# A helical minibinder against a DPANN ribosomal subunit interface protein

## The starting design

The starting design is a 92-residue helical minibinder that lies against a mostly helical face of its target, a ribosomal subunit interface protein from the DPANN group.

Target sequence: MEPIQIIGMDKIENDVDRETVNKIVNIYYEKIQRSLKNITNVTLHVKSHSKGGKAKKWDLRVKVIAPTKVFEAQESDWELARTLHRVFKNIEREIEHYFKD

Starting binder sequence: DALAEYRRVIERIEDRYGDEREEARRLFRNALALVFAASDDDEGDRYLDEVVERLAASDSDELIEELGERAPGVLEAAVEIAEDLEEDLLRQ

Modelled complex:
């Protein structure tokens, strides 16, 4: 099983956006791995929803599987980089909360 | 000067791709997202939201100048990342 999986990358047509997604996911994987201090799998699901066939809304889901806990977050927005930032920040907050309890 | 480097990167993209003003703004937004992904600074959420909103408006130059004054380290890091993304774009 690969530690990082990105499903739906083909929904992202812009080359700069695809490269950005790859870089951001790898950065967050390293941060998540450090905070969980365990073998971790990170999956990003990329979906887009066309409304009337003109504008796209991004629907991003992140799932982090650790030995004893699964963390999940979902965000939707019209701007891909902002959606990606938000969904991973939510995951980090869930992890932080988990350890403070 | 990080502002001068940002403008230079934007101009190169615009020259290469024609009407790429929007792609240049996309490049910078993506670079900022990467800066904030690499940091633990919660203030980054606010700056990213502000940048997205203001870059969609016509006052993006004022925003970039403001970032250079308020958070020069963030702007410098974003320019560096934008150059890396630009290199990947040109390689295709």
């Amino acid at each position: 099983m690969e530690p990082i999986q990105i499903i739906g990358m083909d929904k992202i047509e812009n080359d700069v956006d695809r490269e950005t997604v790859n870089k951001i996911v790898n950065i967050y994987y390293e941060k998540i791995q450090r905070s969980l201090k365990n073998i971790t799998n990170v999956t990003l699901h990329v979906k887009s929803h066309s409304k009337g066939g003109k504008a796209k809304k991004w629907d991003l889901r992140v799932k982090v599987i650790a030995p004893t806990k699964v963390f999940e977050a979902q965000e939707s927005d019209w701007e891909l980089a902002r959606t990606l930032h938000r969904v991973f920040k939510n995951i980090e907050r869930e992890i932080e909360h988990y350890f403070k309890d | 000067d990080a502002l001068a480097e940002y403008r230079r990167v934007i101009e190169r993209i615009e020259d290469r791709y024609g009407d790429e003003r929007e792609e240049a703004r996309r490049l910078f937004r993506n670079a900022l997202a990467l800066v904030f992904a690499a940091s633990d600074d919660d203030e980054g959420d606010r700056y990213l939201d502000e940048v997205v909103e203001r870059l969609a408006a016509s006052d993006s130059d004022e925003l970039i100048e403001e970032l250079g004054e308020r958070a020069p380290g963030v702007l410098e890091a974003a320019v560096e990342i934008a150059e890396d993304l630009e290199e990947d774009l040109l390689r295709q």

Binder helix 2 runs along the target from Asn14 to Lys31. Binder Arg26 and Asn30 meet target Asp17, and further along, binder Leu34 and Ala37 cover a largely nonpolar patch around target Ile24, Ile27 and Tyr28. Helix 3 presents acidic side chains to target Arg82, Arg86 and Arg93, while helix 5 rests its leucines on target Asp15, Val16, Glu19 and Lys23.

Each design edits the parent sequence, meaning the best binder so far. All structures and binding effects here are computed predictions, and experiments might disagree.

## Helices 2 and 3 and the adjoining loops

With p.Asp45Asn and p.Asp49Glu, the design is predicted to bind worse than the starting sequence. Binder Asp45 has a hydrogen bond to target His85 and a salt bridge to target Arg93, whereas neutral Asn45 only grazes target His85 and Lys89. Binder Glu49 keeps the bridge to target Arg86 and adds contact with target Arg82. The lost charge is a plausible cause, but the edits come together and packing also shifts elsewhere. Neither is kept.

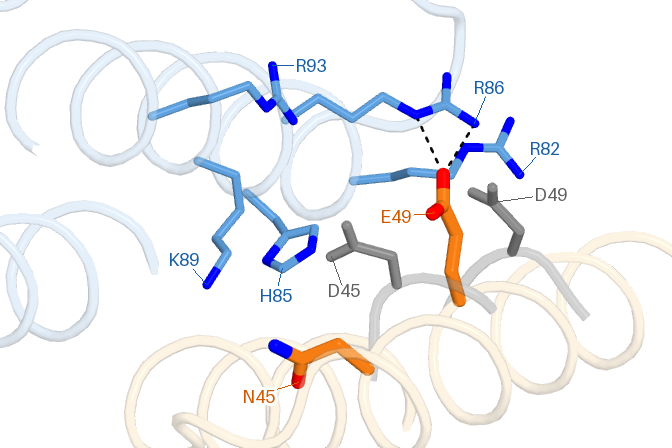
Edits p.Asp45Asn and p.Asp49Glu near target Arg82, His85, Arg86, Lys89 and Arg93, with old side chains in gray, new ones in orange and target residues in blue. The close-ups each come from a single predicted structure, whose polar contacts are dashed; the text counts only contacts that most of the models share.

The next design combines p.Asn30Val and p.Ala37Leu, and the modelled interface deteriorates sharply. In the parent sequence, Asn30 hydrogen-bonds to target Asp17 and Thr20, and Ala37 fits against target Ile27 and Tyr28 with its backbone bonded to target Lys31. The edited binder cannot be placed reliably. Valine has no side-chain hydrogen bonds to offer and leucine may crowd a close fit, so either could be responsible.

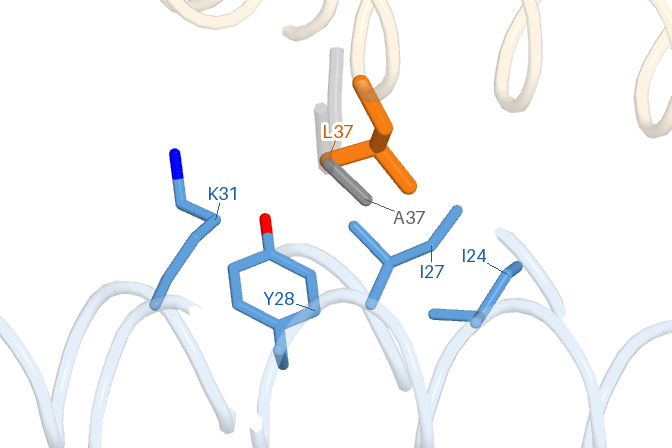
Edit p.Ala37Leu beside target Ile24, Ile27, Tyr28 and Lys31.

The edit p.Arg21Gly, in the loop before helix 2, gives a design that is predicted to bind better. Neither residue makes lasting contact with the target. Elsewhere, binder Leu27 gains contact with target Val16, and binder Asp45 trades its hydrogen bond to target His85 for a salt bridge to target Lys89. Glycine allows backbone angles that other residues disfavor, which may help helix 2 settle. This design becomes the parent sequence.

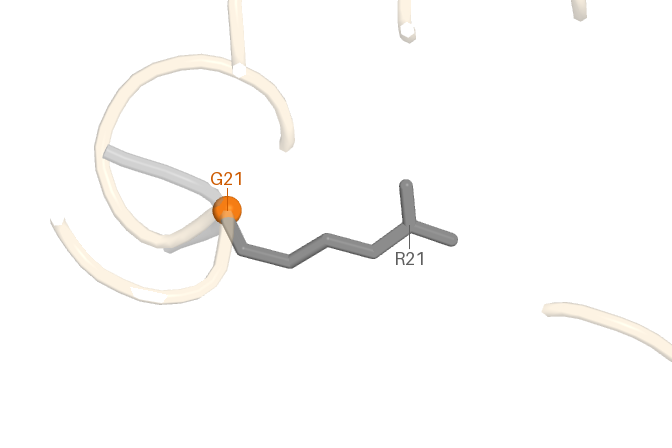
Edit p.Arg21Gly, with no target residue near enough to draw.

Pairing p.Ala38Phe with p.Ser39Gln makes predicted binding far worse. In the parent sequence, Ala38 brushes target Ile27 and Ser39 makes a backbone hydrogen bond to target Lys31. The new design has no dependable bound arrangement. The end of helix 2 may lack room for larger side chains, though the two edits cannot be judged separately.

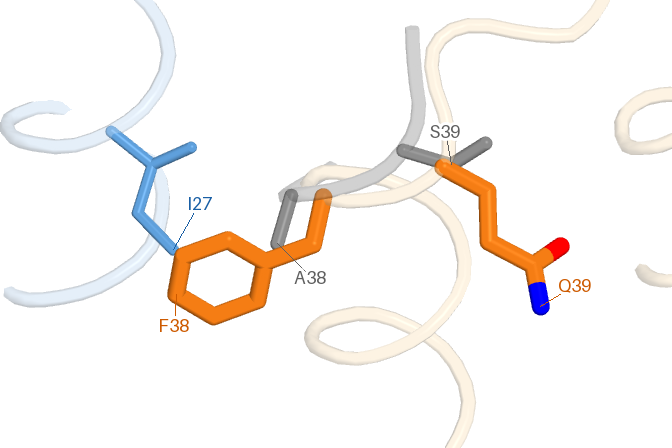
Edits p.Ala38Phe and p.Ser39Gln near target Ile27.

## Polar positions in and around helix 2

A design carrying only p.Asn30Ser is predicted to bind far worse. The amide of binder Asn30 hydrogen-bonds to target Asp17 and Thr20, and with serine the binder's whole placement becomes uncertain. Serine is also polar but is shorter, which suggests that this site needs the reach and geometry of the amide as well as its polarity.

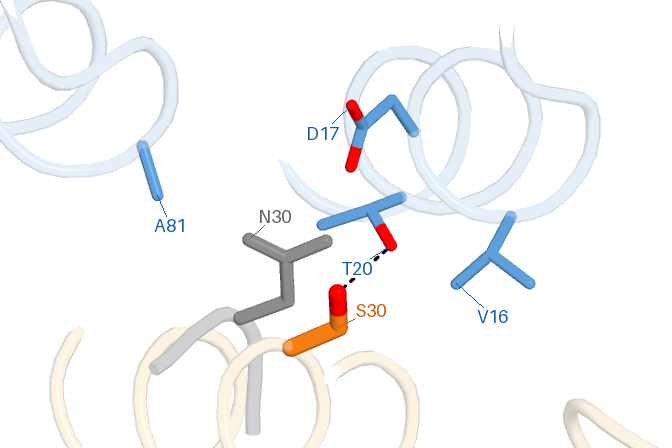
Edit p.Asn30Ser among target Val16, Asp17, Thr20 and Ala81.

When p.Arg26Ala and p.Leu89Trp are made together, the modelled interface deteriorates greatly. Binder Arg26 lies along target Asn14 and Val16 and forms a salt bridge with target Asp17, while binder Leu89 covers target Asp15 and Val16. No trustworthy complex emerges after the edits. Both alter the same end of the site, one removing a charge pair and the other adding a bulky ring, so this design alone cannot divide the blame.

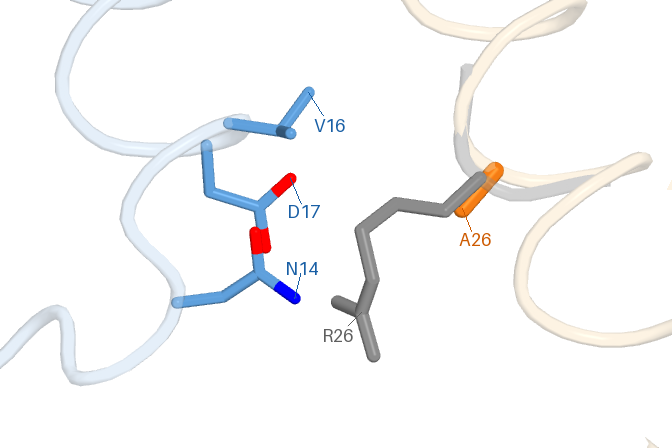
Edit p.Arg26Ala beside target Asn14, Val16 and Asp17.

The loop edit p.Asp19Glu yields a design predicted to bind worse. Binder residue 19 has no persistent target contact in either form, and its charge is unchanged. The salt bridge from binder Asp45 to target Arg93 disappears, but the local contacts do not explain why.

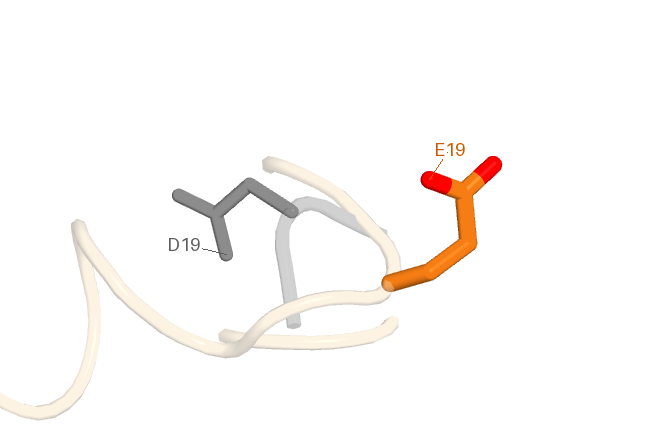
Edit p.Asp19Glu, with no target residue within drawing range.

With p.Arg26Ala on its own, the design is predicted to bind far worse. Alanine reaches none of the arginine's partners, giving up both the packing against target Asn14 and Val16 and the salt bridge to target Asp17. Binder Asp45 regains its hydrogen bond to target His85, which does not compensate. Losing the arginine is therefore enough for a large setback, even without tryptophan at binder position 89.

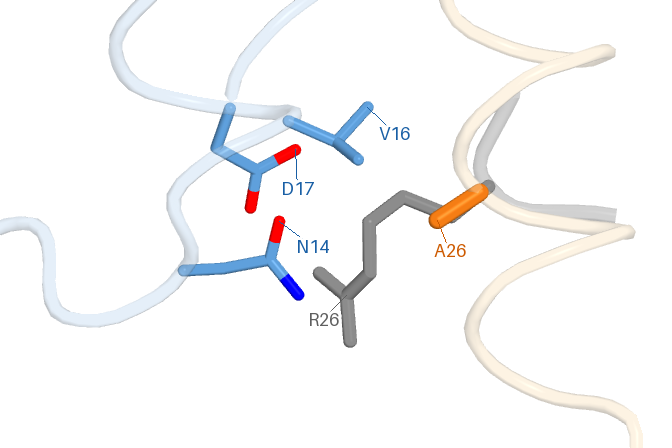
Edit p.Arg26Ala with target Asn14, Val16 and Asp17.

The modelled interface deteriorates with p.Arg29Asp. Binder Arg29 rests against target Glu79 in a salt bridge, whereas Asp29 finds no steady partner. The hydrogen bond from binder Glu23 to target Asn14 also goes. A short acidic side chain is probably a poor match for the acidic target residue opposite.

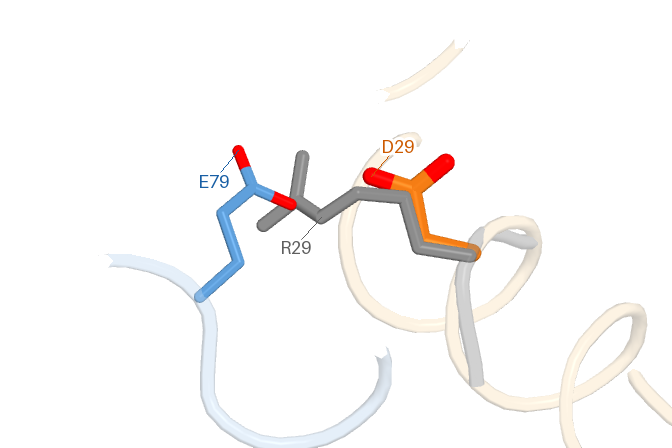
Edit p.Arg29Asp near target Glu79.

Together, p.Arg26Asp and p.Ala56Phe give a design predicted to bind far worse, with no reliable position on the target. The first edit replaces the positive partner of target Asp17 with a like charge. The second puts a large ring where binder Ala56 only skims target Glu79. Given the alanine result at binder position 26, losing arginine could suffice, although the phenylalanine may contribute.

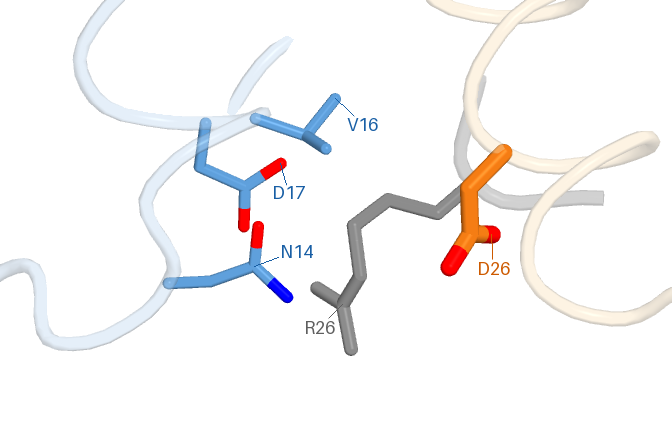
Edit p.Arg26Asp beside target Asn14, Val16 and Asp17.

Combining p.Asn30Ser with p.Asp45Glu causes the modelled interface to deteriorate severely. In the parent sequence, Asn30 bonds to target Asp17 and Thr20, and Asp45 bridges to target Lys89 and Arg93. The new contacts are too uncertain to read. Serine alone already has this effect, so the design shows only that a longer acid at binder position 45 does not rescue it. The parent sequence still carries just p.Arg21Gly.

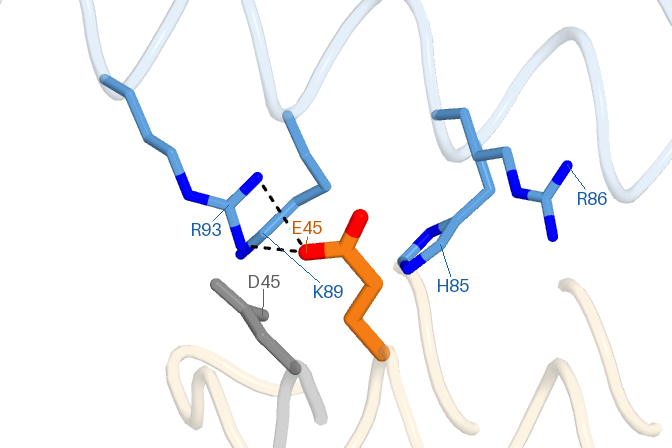
Edit p.Asp45Glu among target His85, Arg86, Lys89 and Arg93.

## The packing surface and its rim

With p.Leu34Ile and p.Leu48Tyr, the modelled interface improves. Binder Ile34 keeps the leucine's contacts with target Lys23 and Ile24 and also reaches target Thr20. Binder Tyr48 retains contact with target His85 and extends to target Arg82. Isoleucine branches closer to the backbone, and an aromatic ring offers a broad surface for arginine and histidine, so fuller packing at either site could explain the gain. Both edits enter the parent sequence.

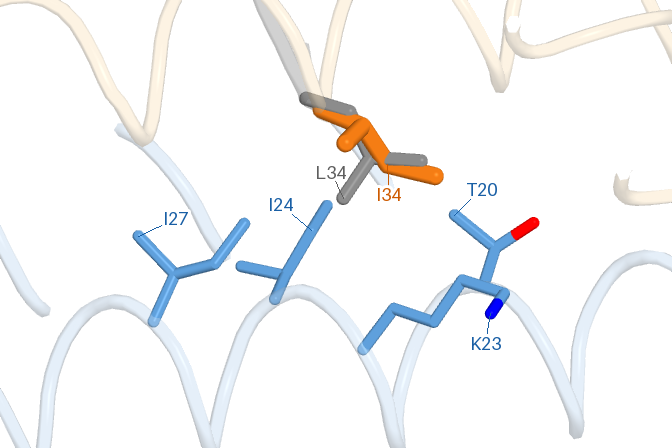
Edit p.Leu34Ile against target Thr20, Lys23, Ile24 and Ile27.

The design with p.Glu23Met is predicted to bind better. In the current parent sequence, Glu23 makes only glancing contact with target Asn14 and Val16, while methionine settles against that valine. A flexible nonpolar chain likely suits it better than a carboxylate does, and removing a negative charge near this acidic stretch of the target may also help. The edit is carried forward.

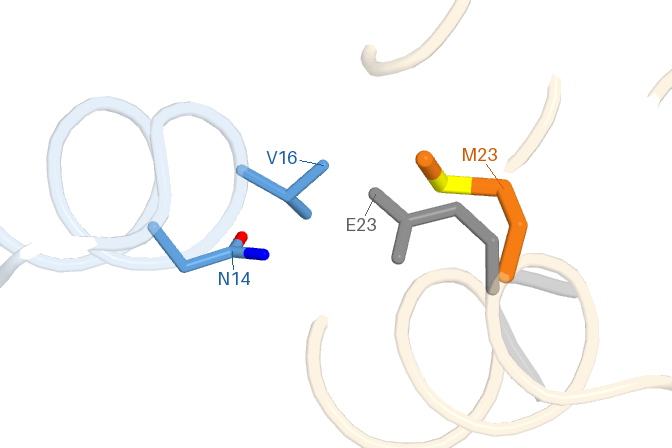
Edit p.Glu23Met beside target Asn14 and Val16.

Adding p.Ser58Gly and p.Asp88Ser improves the modelled interface. Binder position 58 is in a loop and has no lasting target contact before or after. Binder Asp88 forms a salt bridge with target Lys23 but also sits close to the like charge of target Glu19, which Ser88 merely brushes. Relief of that repulsion may outweigh the lost bridge, though the glycine could contribute too. The gain comes despite binder Asn30 losing its hydrogen bond to target Thr20, and both edits join the parent sequence.

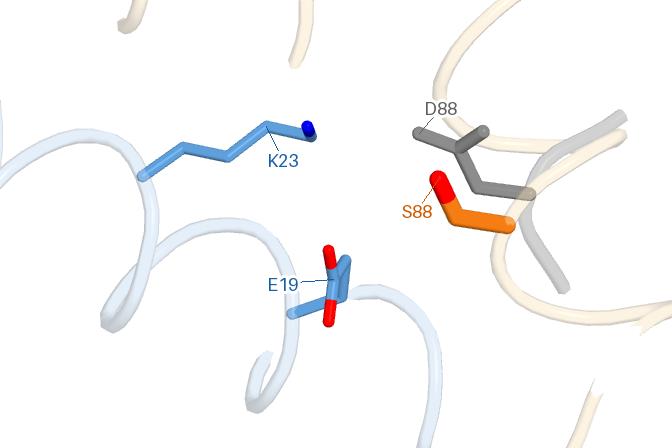
Edit p.Asp88Ser near target Glu19 and Lys23.

A design with p.Met23Ile and p.Glu53Gln is predicted to bind worse. Binder Ile23 loses the methionine's contact with target Val16, and neutral Gln53 only grazes target Arg82, where glutamate makes a salt bridge. Shorter reach and lost charge are both plausible costs. The hydrogen bond from binder Asn30 to target Thr20 returns without offsetting them, and the parent sequence stands.

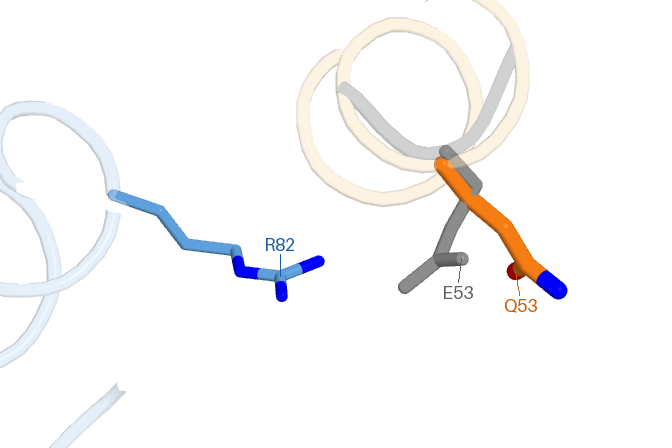
Edit p.Glu53Gln beside target Arg82.

## Helix 5 and positions on helices 1 and 2

After p.Leu85Phe, the modelled interface deteriorates. Binder Leu85 lies on target Glu19 and Lys23, and the phenylalanine additionally touches target Val16 and Thr20. Meanwhile binder Leu89 loses target Asp15, and binder Asn30 loses target Val16 while regaining its bond to target Thr20. The ring may win its contacts by displacing its neighbors, and it is not kept.

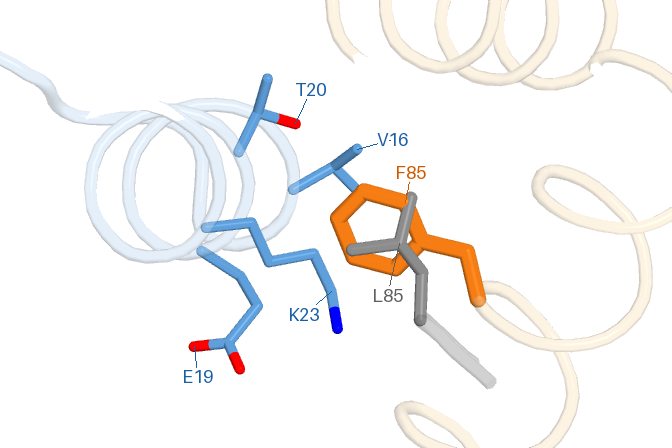
Edit p.Leu85Phe among target Val16, Glu19, Thr20 and Lys23.

The edit p.Ala4Glu leaves predicted binding essentially unchanged. This helix 1 position makes no steady contact with the target as either residue. Binder Asn30 again recovers its hydrogen bond to target Thr20 with no evident benefit, and the parent sequence keeps alanine.

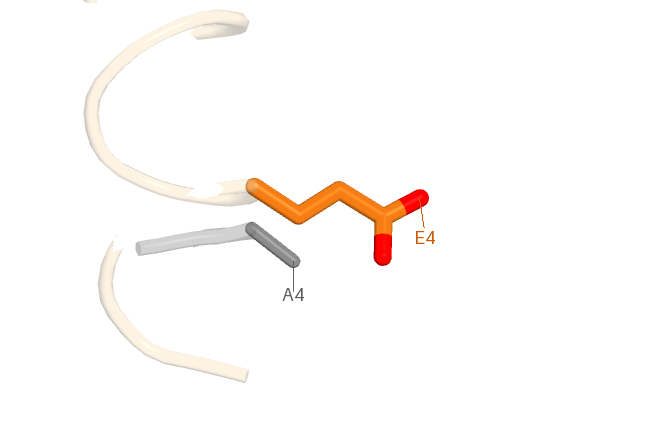
Edit p.Ala4Glu, with no target residue close enough to show.

With p.Leu27Ile and p.Phe36Trp, the design is predicted to bind worse. Binder residue 27 contacts target Val16 in both forms, and binder Trp36 rests against target His85, which the phenylalanine hardly reaches. These contacts do not account for the decline, and neither edit is retained.

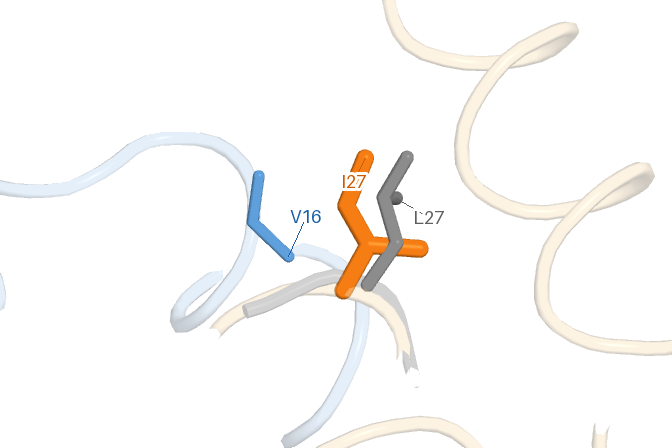
Binder edit p.Leu27Ile beside target Val16.

The design carrying p.Leu85Glu is predicted to bind about as well as the parent sequence. Binder Glu85 gives up packing against target Glu19 but stays on target Lys23 and adds a salt bridge to it. Binder Arg29 gains a bridge to target Asp17, and binder Asn30 a hydrogen bond to target Thr20. In exchange, binder Leu27 and Asn30 leave target Val16, and binder Leu89 leaves target Asp15. Polar gains appear to balance packing losses, and leucine stays.

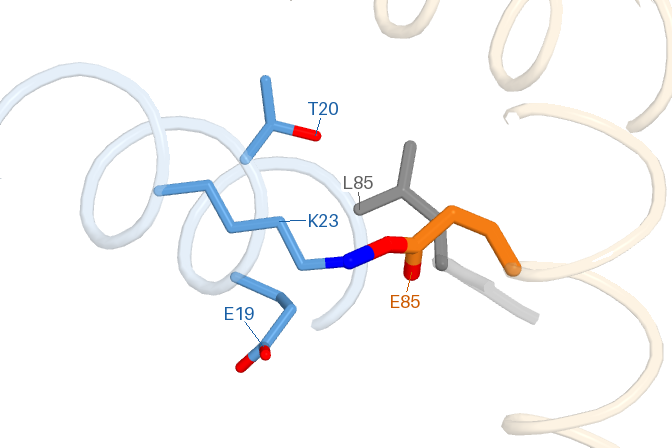
Edit p.Leu85Glu near target Glu19, Thr20 and Lys23.

## The whole interface

The best design carries p.Arg21Gly, p.Glu23Met, p.Leu34Ile, p.Leu48Tyr, p.Ser58Gly and p.Asp88Ser. It is predicted to bind far better than the starting design, and its interface is modelled with confidence.

Final binder sequence: DALAEYRRVIERIEDRYGDEGEMARRLFRNALAIVFAASDDDEGDRYYDEVVERLAAGDSDELIEELGERAPGVLEAAVEIAEDLEESLLRQ

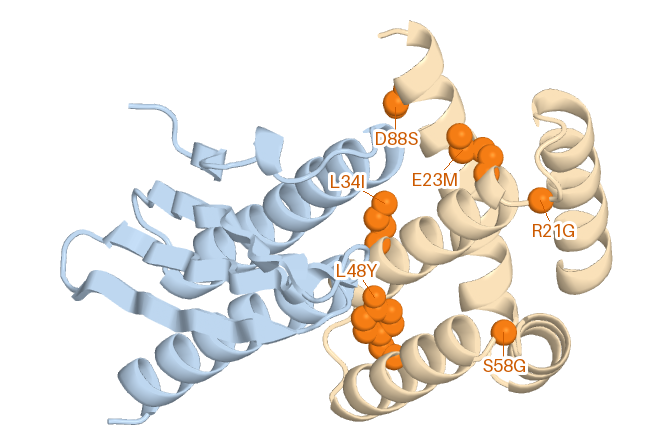
The final complex, with the target in pale blue, the binder in pale orange and side chains that differ from the start as orange spheres.

The predictions favor a binder that meets target Asp17 with arginine at position 26 and asparagine at position 30, since shortening either one alone carries a large penalty. Around this polar pair they favor close nonpolar packing: binder Met23 and Leu27 on target Val16, binder Ile34 on target Thr20, Lys23 and Ile24, and binder Ala37 and Ala38 against target Ile27. Larger residues at the end of helix 2 look unfavorable, although that evidence comes from paired edits.

On helix 3, the favored design sets binder Asp45, Asp49 and Glu53 against target Lys89, Arg86 and Arg82 respectively, with binder Tyr48 across target Arg82 and His85. Designs that neutralize binder position 45 or 53 fare worse, each alongside another edit. On helix 5, it has a small neutral residue at position 88 near target Glu19 and leucine at position 89, while position 85 accepts leucine or glutamate.

Away from direct contact, the predictions prefer glycine at binder position 21 and aspartate over glutamate at position 19. At the interface, they argue against replacing binder Arg26 or Arg29 with an acid, and against adding bulk simply to touch more of the target, as with phenylalanine at binder position 85.